Scientist: The target is the copper resistance protein NlpE N-terminal domain-containing protein from Alistipes putredinis: MDPEGLGGRQVLVYEGTLPAASGDGITCVKLTIESREHSGDGTFTLERFYSEPDARRREVSVRRGRRYTLRGIPENADATVWQLVTEEGDETINLLKGGGDTLTLLDAKQRILPSVSGFELILKRKND

The starting binder is a nanobody, numbered sequentially: QVQLVESGGGSVQAGGSLRLSCAASGTTFSIIMAGWFRQAPGKEREGVAALDAVSGKTYYADSVKGRFTVSLDNAKNTVYLQMNSLKPEDTALYYCAAIFSPSSGSSLSEFTIYWGQGTQVTVSA

Structure prediction before any mutation:
Amino acid sequence: MDPEGLGGRQVLVYEGTLPAASGDGITCVKLTIESREHSGDGTFTLERFYSEPDARRREVSVRRGRRYTLRGIPENADATVWQLVTEEGDETINLLKGGGDTLTLLDAKQRILPSVSGFELILKRKND
Amino acid sequence: QVQLVESGGGSVQAGGSLRLSCAASGTTFSIIMAGWFRQAPGKEREGVAALDAVSGKTYYADSVKGRFTVSLDNAKNTVYLQMNSLKPEDTALYYCAAIFSPSSGSSLSEFTIYWGQGTQVTVSA
């Protein structure tokens, strides 16, 4: 029985690119979210890496923490934002939830960077 | 405090060239990503060119490939867009945007996209 009505456990994986700290520039990321199906909260693991020409990955960092669900941005009060807060509490990443399968990086003023062909700060769900 | 100032816009005949500059000031941090965007009257802003300053990889809209080149002078914290073989369809207000290395650690809490005010490019037939 599920007394809170939160549903079963789920694991979601997103991949894409994000800015990184300290001279690492734009890195590839793998974001893994673990939550109960109907819960607004969960946990995350964020792996940053460079993709090498031979498809190998060179890991830069791994961060872990909690995912929260927030409502609204200045341009859209109905927007859904996933907020990632690291275990250390020293980093917060806000992601605008799009058409079911995308997460777009929001800056400190809750704005996005428009895409250029082949370059975007968007994570896309893997395994459809 | 951080400012991006575009320059180099103007009017040119079709087939001509212009070089846009985007100078960053008010920061000691390096550019890690930069891009050029444009908006023509009655149209949505679209991405033109981008550069990942760490890897050196560049990206272009299909409509400008082979004609435009984005580059960065790290010493001057200045991003350039060399525009060759200009067409009337390239007429637009051109904006630069940039992301700088964070001030501390791996934090995205201070992440901000900085935008310039724009510079007009007009290409006559």

Where does it sit?

Colleague: Its CDR3 lies along target P19, A21, E91, T92 and the stretch from L105 to L113. CDR1, CDR2 and framework residues cover target D24 to I26 and a largely hydrophobic loop from L113 to F119. All structures and outcomes here come from computer prediction, with nothing measured in a lab. Each trial is compared with the best design so far, the parent sequence.

Scientist: What does V54R/E110Q do? V54 in CDR2 rests on target D24 and G25, while E110 in CDR3 has no stable contact.

Colleague: It is predicted to bind much worse. No reliable pose emerges, so the contacts cannot say which change is responsible.

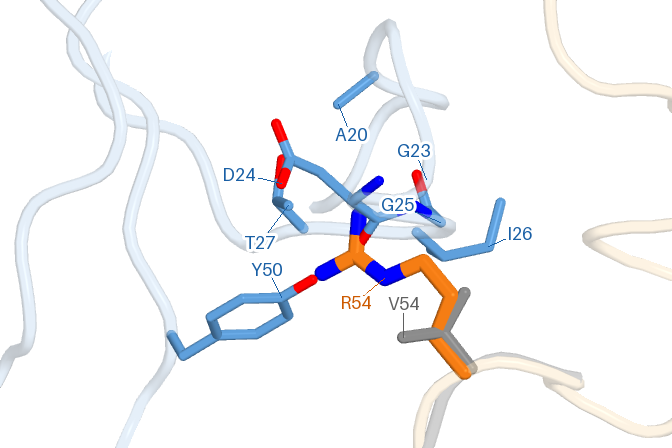
V54R near target D24, G25 and Y50, with the old side chain gray, the new one orange and target residues blue. Here and below, any dashes link polar atoms that lie close in one sampled model; the description keeps to bonds found in a majority of the models.

Scientist: And V54R/I113F? I113 in CDR3 touches target D107, I112 and L113, with backbone hydrogen bonds to D107 and R111.

Colleague: The modelled interaction gets far weaker, again without a trustworthy pose. Both trials share V54R, which may suit this parent sequence poorly, but neither isolates it.

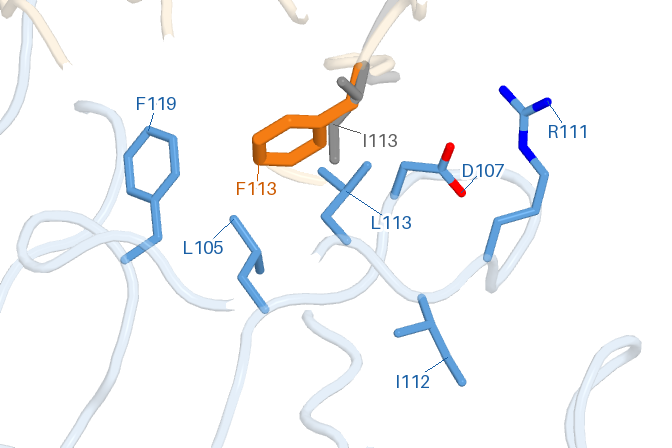
I113F beside target D107, R111, I112 and L113.

Scientist: What about Y59F/I99R? Y59 in CDR2 lies against target G118 and F119, and I99 in CDR3 grazes target P19 and L121.

Colleague: This is predicted to bind much worse and finds no convincing placement. Arginine may bring an unpaired charge near hydrophobic residues, though the lost tyrosine hydroxyl could also matter.

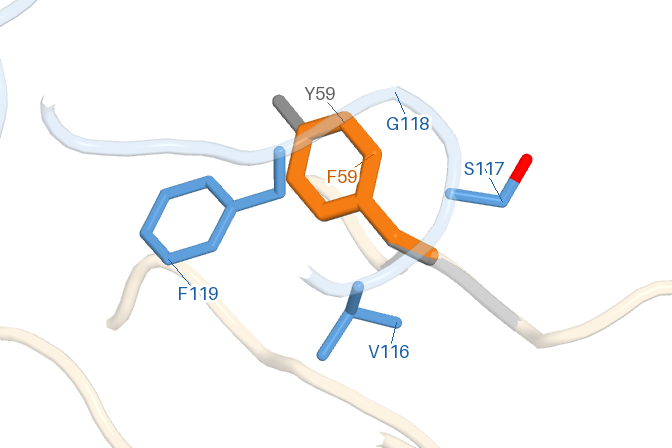
Y59F by the target loop from V116 to F119.

Scientist: Take I32T/I113G. I32 in CDR1 only brushes target P19 and A20, while I113 sits against target D107, I112 and L113.

Colleague: The modelled interaction weakens sharply, leaving the pose uncertain. Glycine removes a hydrophobic side chain and loosens a hydrogen-bonded backbone, a plausible cause, though I32T may contribute.

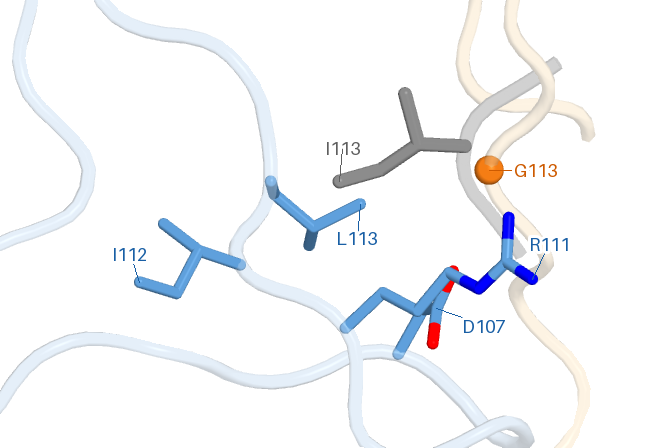
I113G with target D107, R111, I112 and L113.

Scientist: How does S109R/T112Q fare in CDR3? S109 hydrogen-bonds to the backbone of target T92, and T112 skims target D107, A108 and R111.

Colleague: It is predicted to bind better and becomes the parent sequence. R109 forms a salt bridge with target D90, touches A21 and pairs its backbone with D90 and T92, despite the like charge of target R63 nearby. Q112 meets target K109. Binder F111 gains target A20 and A21 but loses L106, and binder L108 leaves target P19 and I93. The backbone pairing may anchor the loop, although either change could carry the gain.

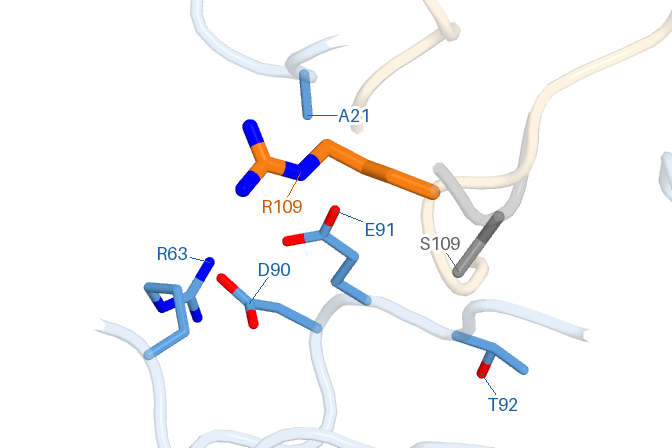
S109R among target A21, R63, D90 and T92.

Scientist: Next is L108F/R109G. L108 in CDR3 now leans on target D90, and R109 bonds to D90 and T92.

Colleague: The modelled interaction gets much weaker, with no dependable pose. Glycine gives up the salt bridge and may make the paired backbone too flexible, while phenylalanine may crowd this polar edge.

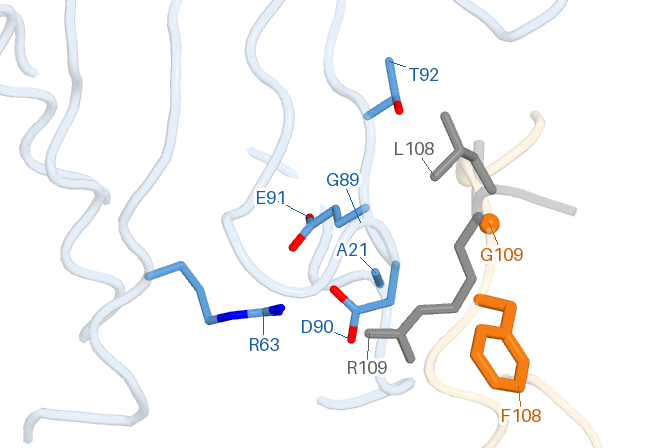
L108F/R109G near target D90, E91 and T92.

Scientist: And Y59Q/P102W? Y59 covers target G118 and F119, and P102 in CDR3 touches target A21.

Colleague: That pair is predicted to bind far worse, and its placement is unresolved. Losing the aromatic ring at 59 could be costly, as could swapping a compact, loop-stiffening proline for tryptophan.

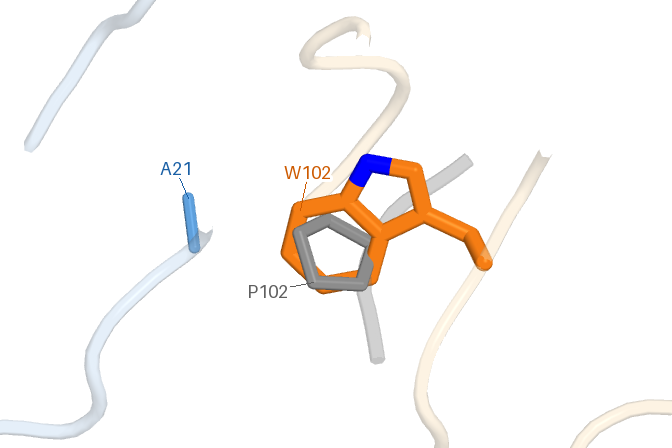
P102W next to target A21.

Scientist: What happens with E110Q/I113F? E110 now contacts target T92 and A108, and I113 still lies on target D107, I112 and L113.

Colleague: The modelled interaction gets stronger, and both changes are carried forward. Q110 keeps the same partners. F113 retains the backbone bond to target D107, loses the one to R111, and extends its packing to L105, R111 and L121. The ring probably fills this hydrophobic patch more fully, and removing a negative charge near an acidic edge may help too. Both changes fared badly alongside V54R in the starting design, so context seems to matter.

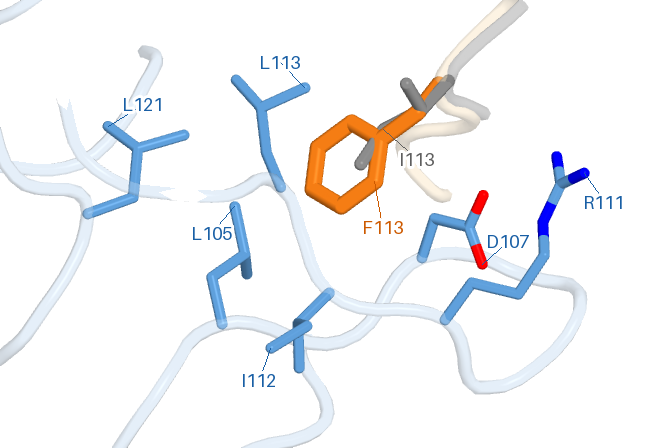
I113F amid target L105, D107, I112, L113 and L121.

Scientist: Consider D52W/F113E. D52 in CDR2 touches target I26, and F113 occupies the patch around target L105, L113 and L121.

Colleague: It is predicted to bind much worse, with no credible pose. Glutamate would put a negative charge among leucines and beside target D107, which looks unfavorable, and tryptophan may be too bulky at 52.

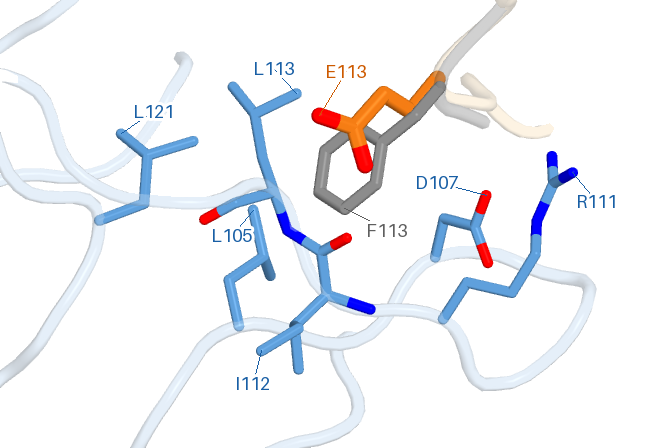
F113E with target L105, D107, L113 and L121.

Scientist: What of Y59N/S101N? Y59 rests on target G118 and F119, while S101 in CDR3 just reaches target A21 and G23.

Colleague: The modelled interaction becomes far weaker. N59 hydrogen-bonds to the backbone of target S117 and keeps F119 but loses G118, and N101 stays peripheral. Binder D52 and K57 gain target F119, yet binder F113 loses target I112 and its bond to D107. A small polar group probably cannot replace the ring's broad surface.

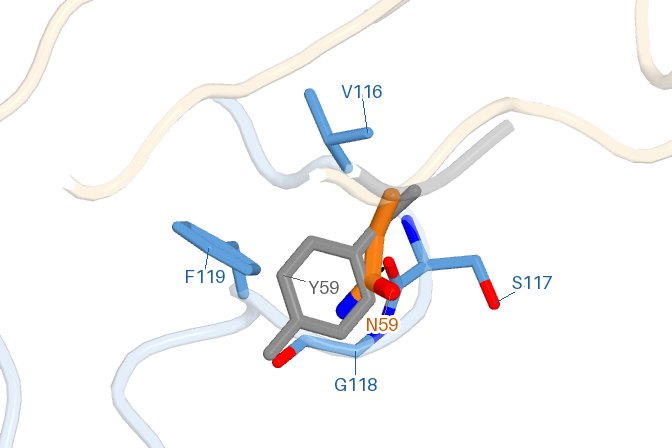
Y59N beside target S117, G118 and F119.

Scientist: Then P102L/R109L? P102 sits against target A21, and R109 has its salt bridge to target D90 and backbone bonds to D90 and T92.

Colleague: This one is predicted to bind far worse. L102 leaves target A21 and only grazes A108. L109 touches target E91 and keeps the backbone bond to D90, but loses the salt bridge and the T92 bond. Binder M33 and F37 also lose target L113, suggesting that disturbing CDR3 loosens the hydrophobic face.

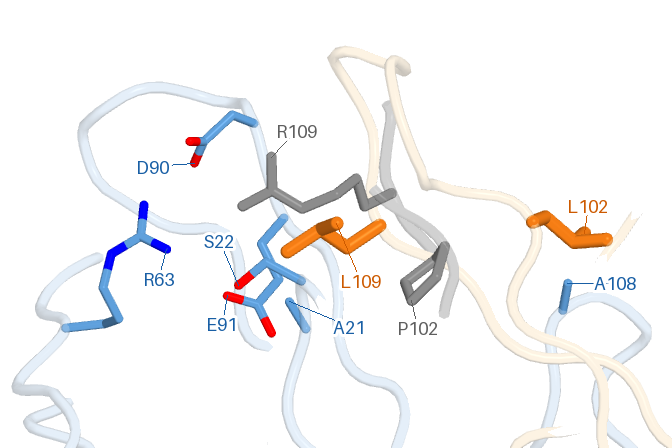
P102L/R109L around target A21, D90, E91 and A108.

Scientist: How about A50L/D52L in CDR2? A50 contacts target V116 and F119, and D52 contacts target I26.

Colleague: The modelled interaction gets weaker. Both leucines keep those partners, and L52 adds target F119. However, binder M33 loses target I26, F111 loses A20 and F113 loses L121. The extra bulk may prevent close seating elsewhere.

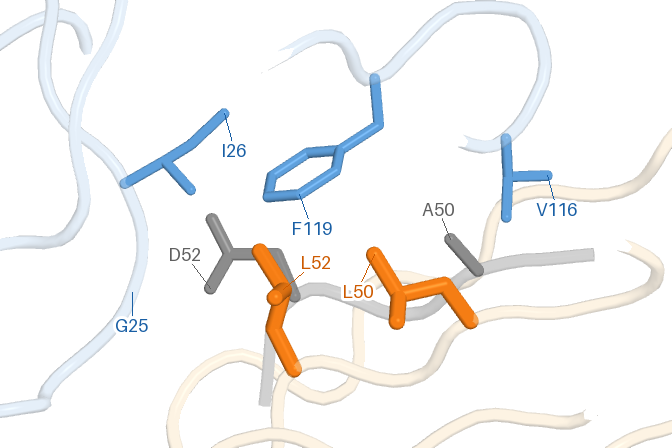
A50L/D52L facing target I26, V116 and F119.

Scientist: And R109N/F113V? These replace the arginine bonded to target D90 and T92 and the ring among target L105, L113 and L121.

Colleague: The variant is predicted to bind much worse, and its pose shifts. N109 only skims target D90 to T92, V113 keeps just target L113, and binder M33 and F37 lose that leucine. Both shorter side chains probably weaken the hold of CDR3.

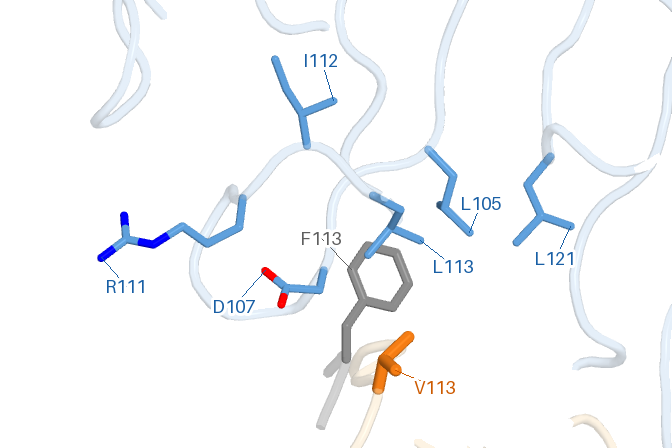
F113V near target L105, L113 and L121.

Scientist: What comes of D52L/S101E? D52 touches target I26, and S101 lightly brushes target A21 and G23.

Colleague: It is predicted to bind worse. L52 again adds target F119, while E101 finds no lasting partner. Binder M33 loses target L113, and binder V54 loses G25. Both trials with D52L go the same way, hinting that more hydrophobic contact here does not pay, though neither tests it alone.

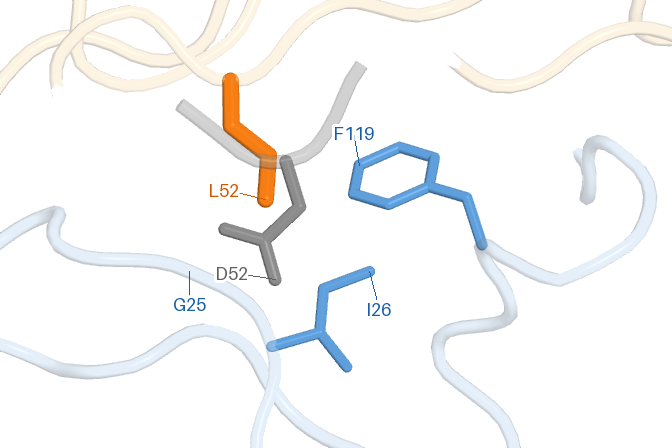
D52L with target G25, I26 and F119.

Scientist: Take I32Q/F113L. I32 now lies against target G25, and F113 spans the patch from target L105 to L121.

Colleague: The modelled interaction weakens. Q32 hydrogen-bonds to the backbone of target A20. The binder's new L113 keeps the bond to target D107, but its packing shrinks to P114. Binder M33, F37 and W115 all lose target L113. Hydrophobicity alone seems insufficient, and the ring's size and shape probably matter.

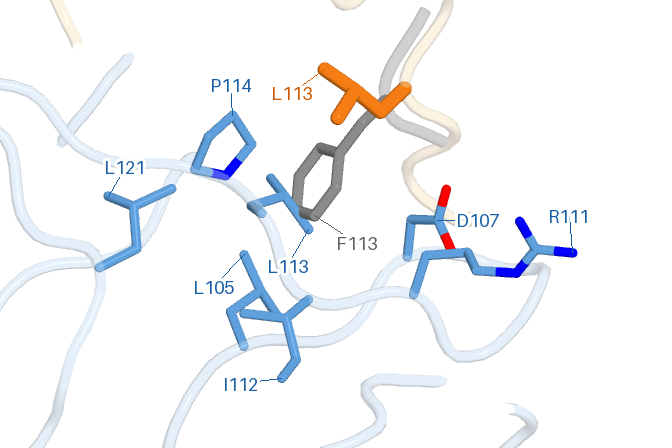
F113L beside target D107, L113, P114 and L121.

Scientist: And A50P/Y59I? A50 meets target V116 and F119, and Y59 meets G118 and F119.

Colleague: That is predicted to bind far worse. P50 keeps its partners, but I59 loses target F119 and binder F37 loses target L113. Isoleucine may cover the loop less well than tyrosine, and proline may distort the binder's strand.

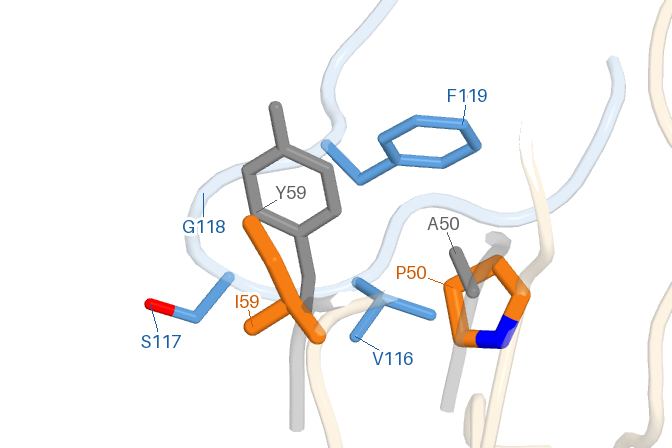
A50P/Y59I along target V116, G118 and F119.

Scientist: What does I32T/R109N give? I32 contacts target G25, and R109 bonds to target D90 and T92.

Colleague: The modelled interaction gets much weaker, and no pose can be trusted. Every replacement of R109 has come with a large predicted loss, so its length or charge may matter, though another change always accompanies it.

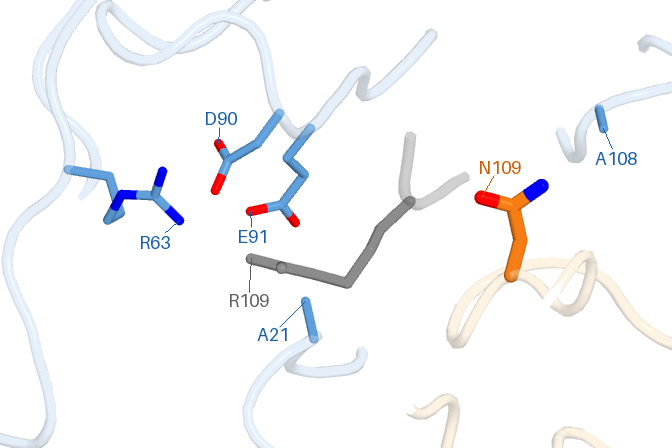
R109N near target A21, R63 and D90.

Scientist: What about V54R/L108T? V54 rests on target D24 and G25, and L108 on target D90 and E91.

Colleague: It is predicted to bind better, so both changes enter the parent sequence. R54 now lies against target Y50, despite the like charge of target R58 nearby. T108 hydrogen-bonds to the backbone of target G89 and contacts E91 and T92; a small polar residue plausibly suits this acidic edge. Binder R109 loses its salt bridge to D90, so that bridge appears dispensable. V54R accompanied large predicted losses earlier, and the contacts do not show whether it now helps or is merely tolerated.

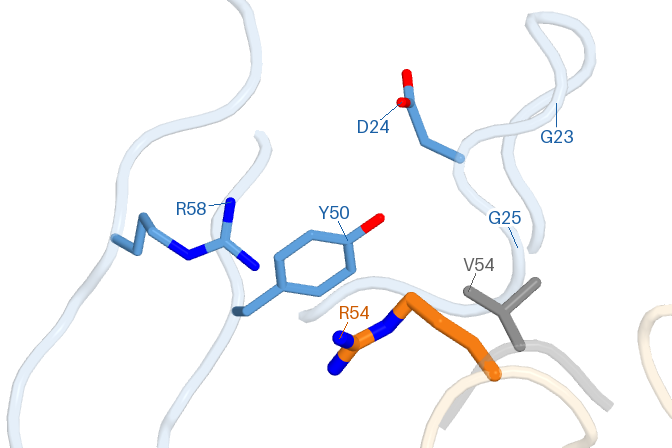
V54R with target D24, G25, Y50 and R58.

Scientist: Which design comes out best overall?

Colleague: The one carrying V54R/L108T/S109R/E110Q/T112Q/I113F: QVQLVESGGGSVQAGGSLRLSCAASGTTFSIIMAGWFRQAPGKEREGVAALDARSGKTYYADSVKGRFTVSLDNAKNTVYLQMNSLKPEDTALYYCAAIFSPSSGSSTRQFQFYWGQGTQVTVSA

It is predicted to bind far better than the start, with moderate confidence in the modelled interface.

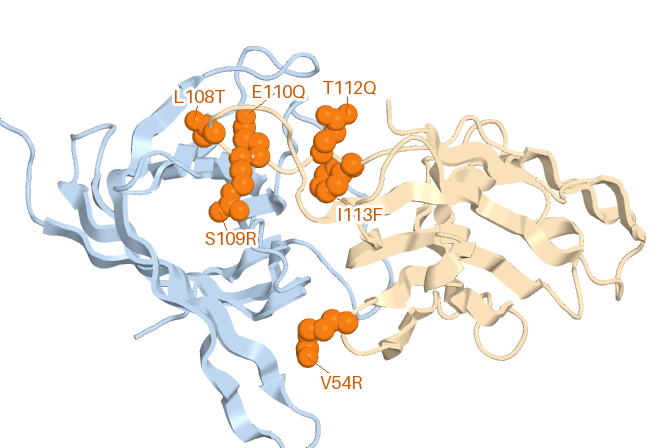
The whole final complex, with the target pale blue, the binder pale orange and side chains that differ from the start as orange spheres.

Scientist: So what does this target want from a binder?

Colleague: The predictions favor a CDR3 held by both backbone bonds and hydrophobic packing. That means an aromatic ring at binder 113 against target L105, L113 and L121, and F111 over target P19 to A21. Arginine is preferred at binder 109, with its backbone paired to target D90 and T92, alongside neutral polar residues at 108, 110 and 112.

Binder M33, F37, a small A50, Y59 and W115 cover the target loop from L113 to F119, and arginine at 54 can reach target Y50 in this setting. The predictions disfavor smaller or charged residues at binder 113, replacing R109, Y59 or P102, and adding bulk at 50 or 52. Since all changes come in pairs, each of these preferences is an inference.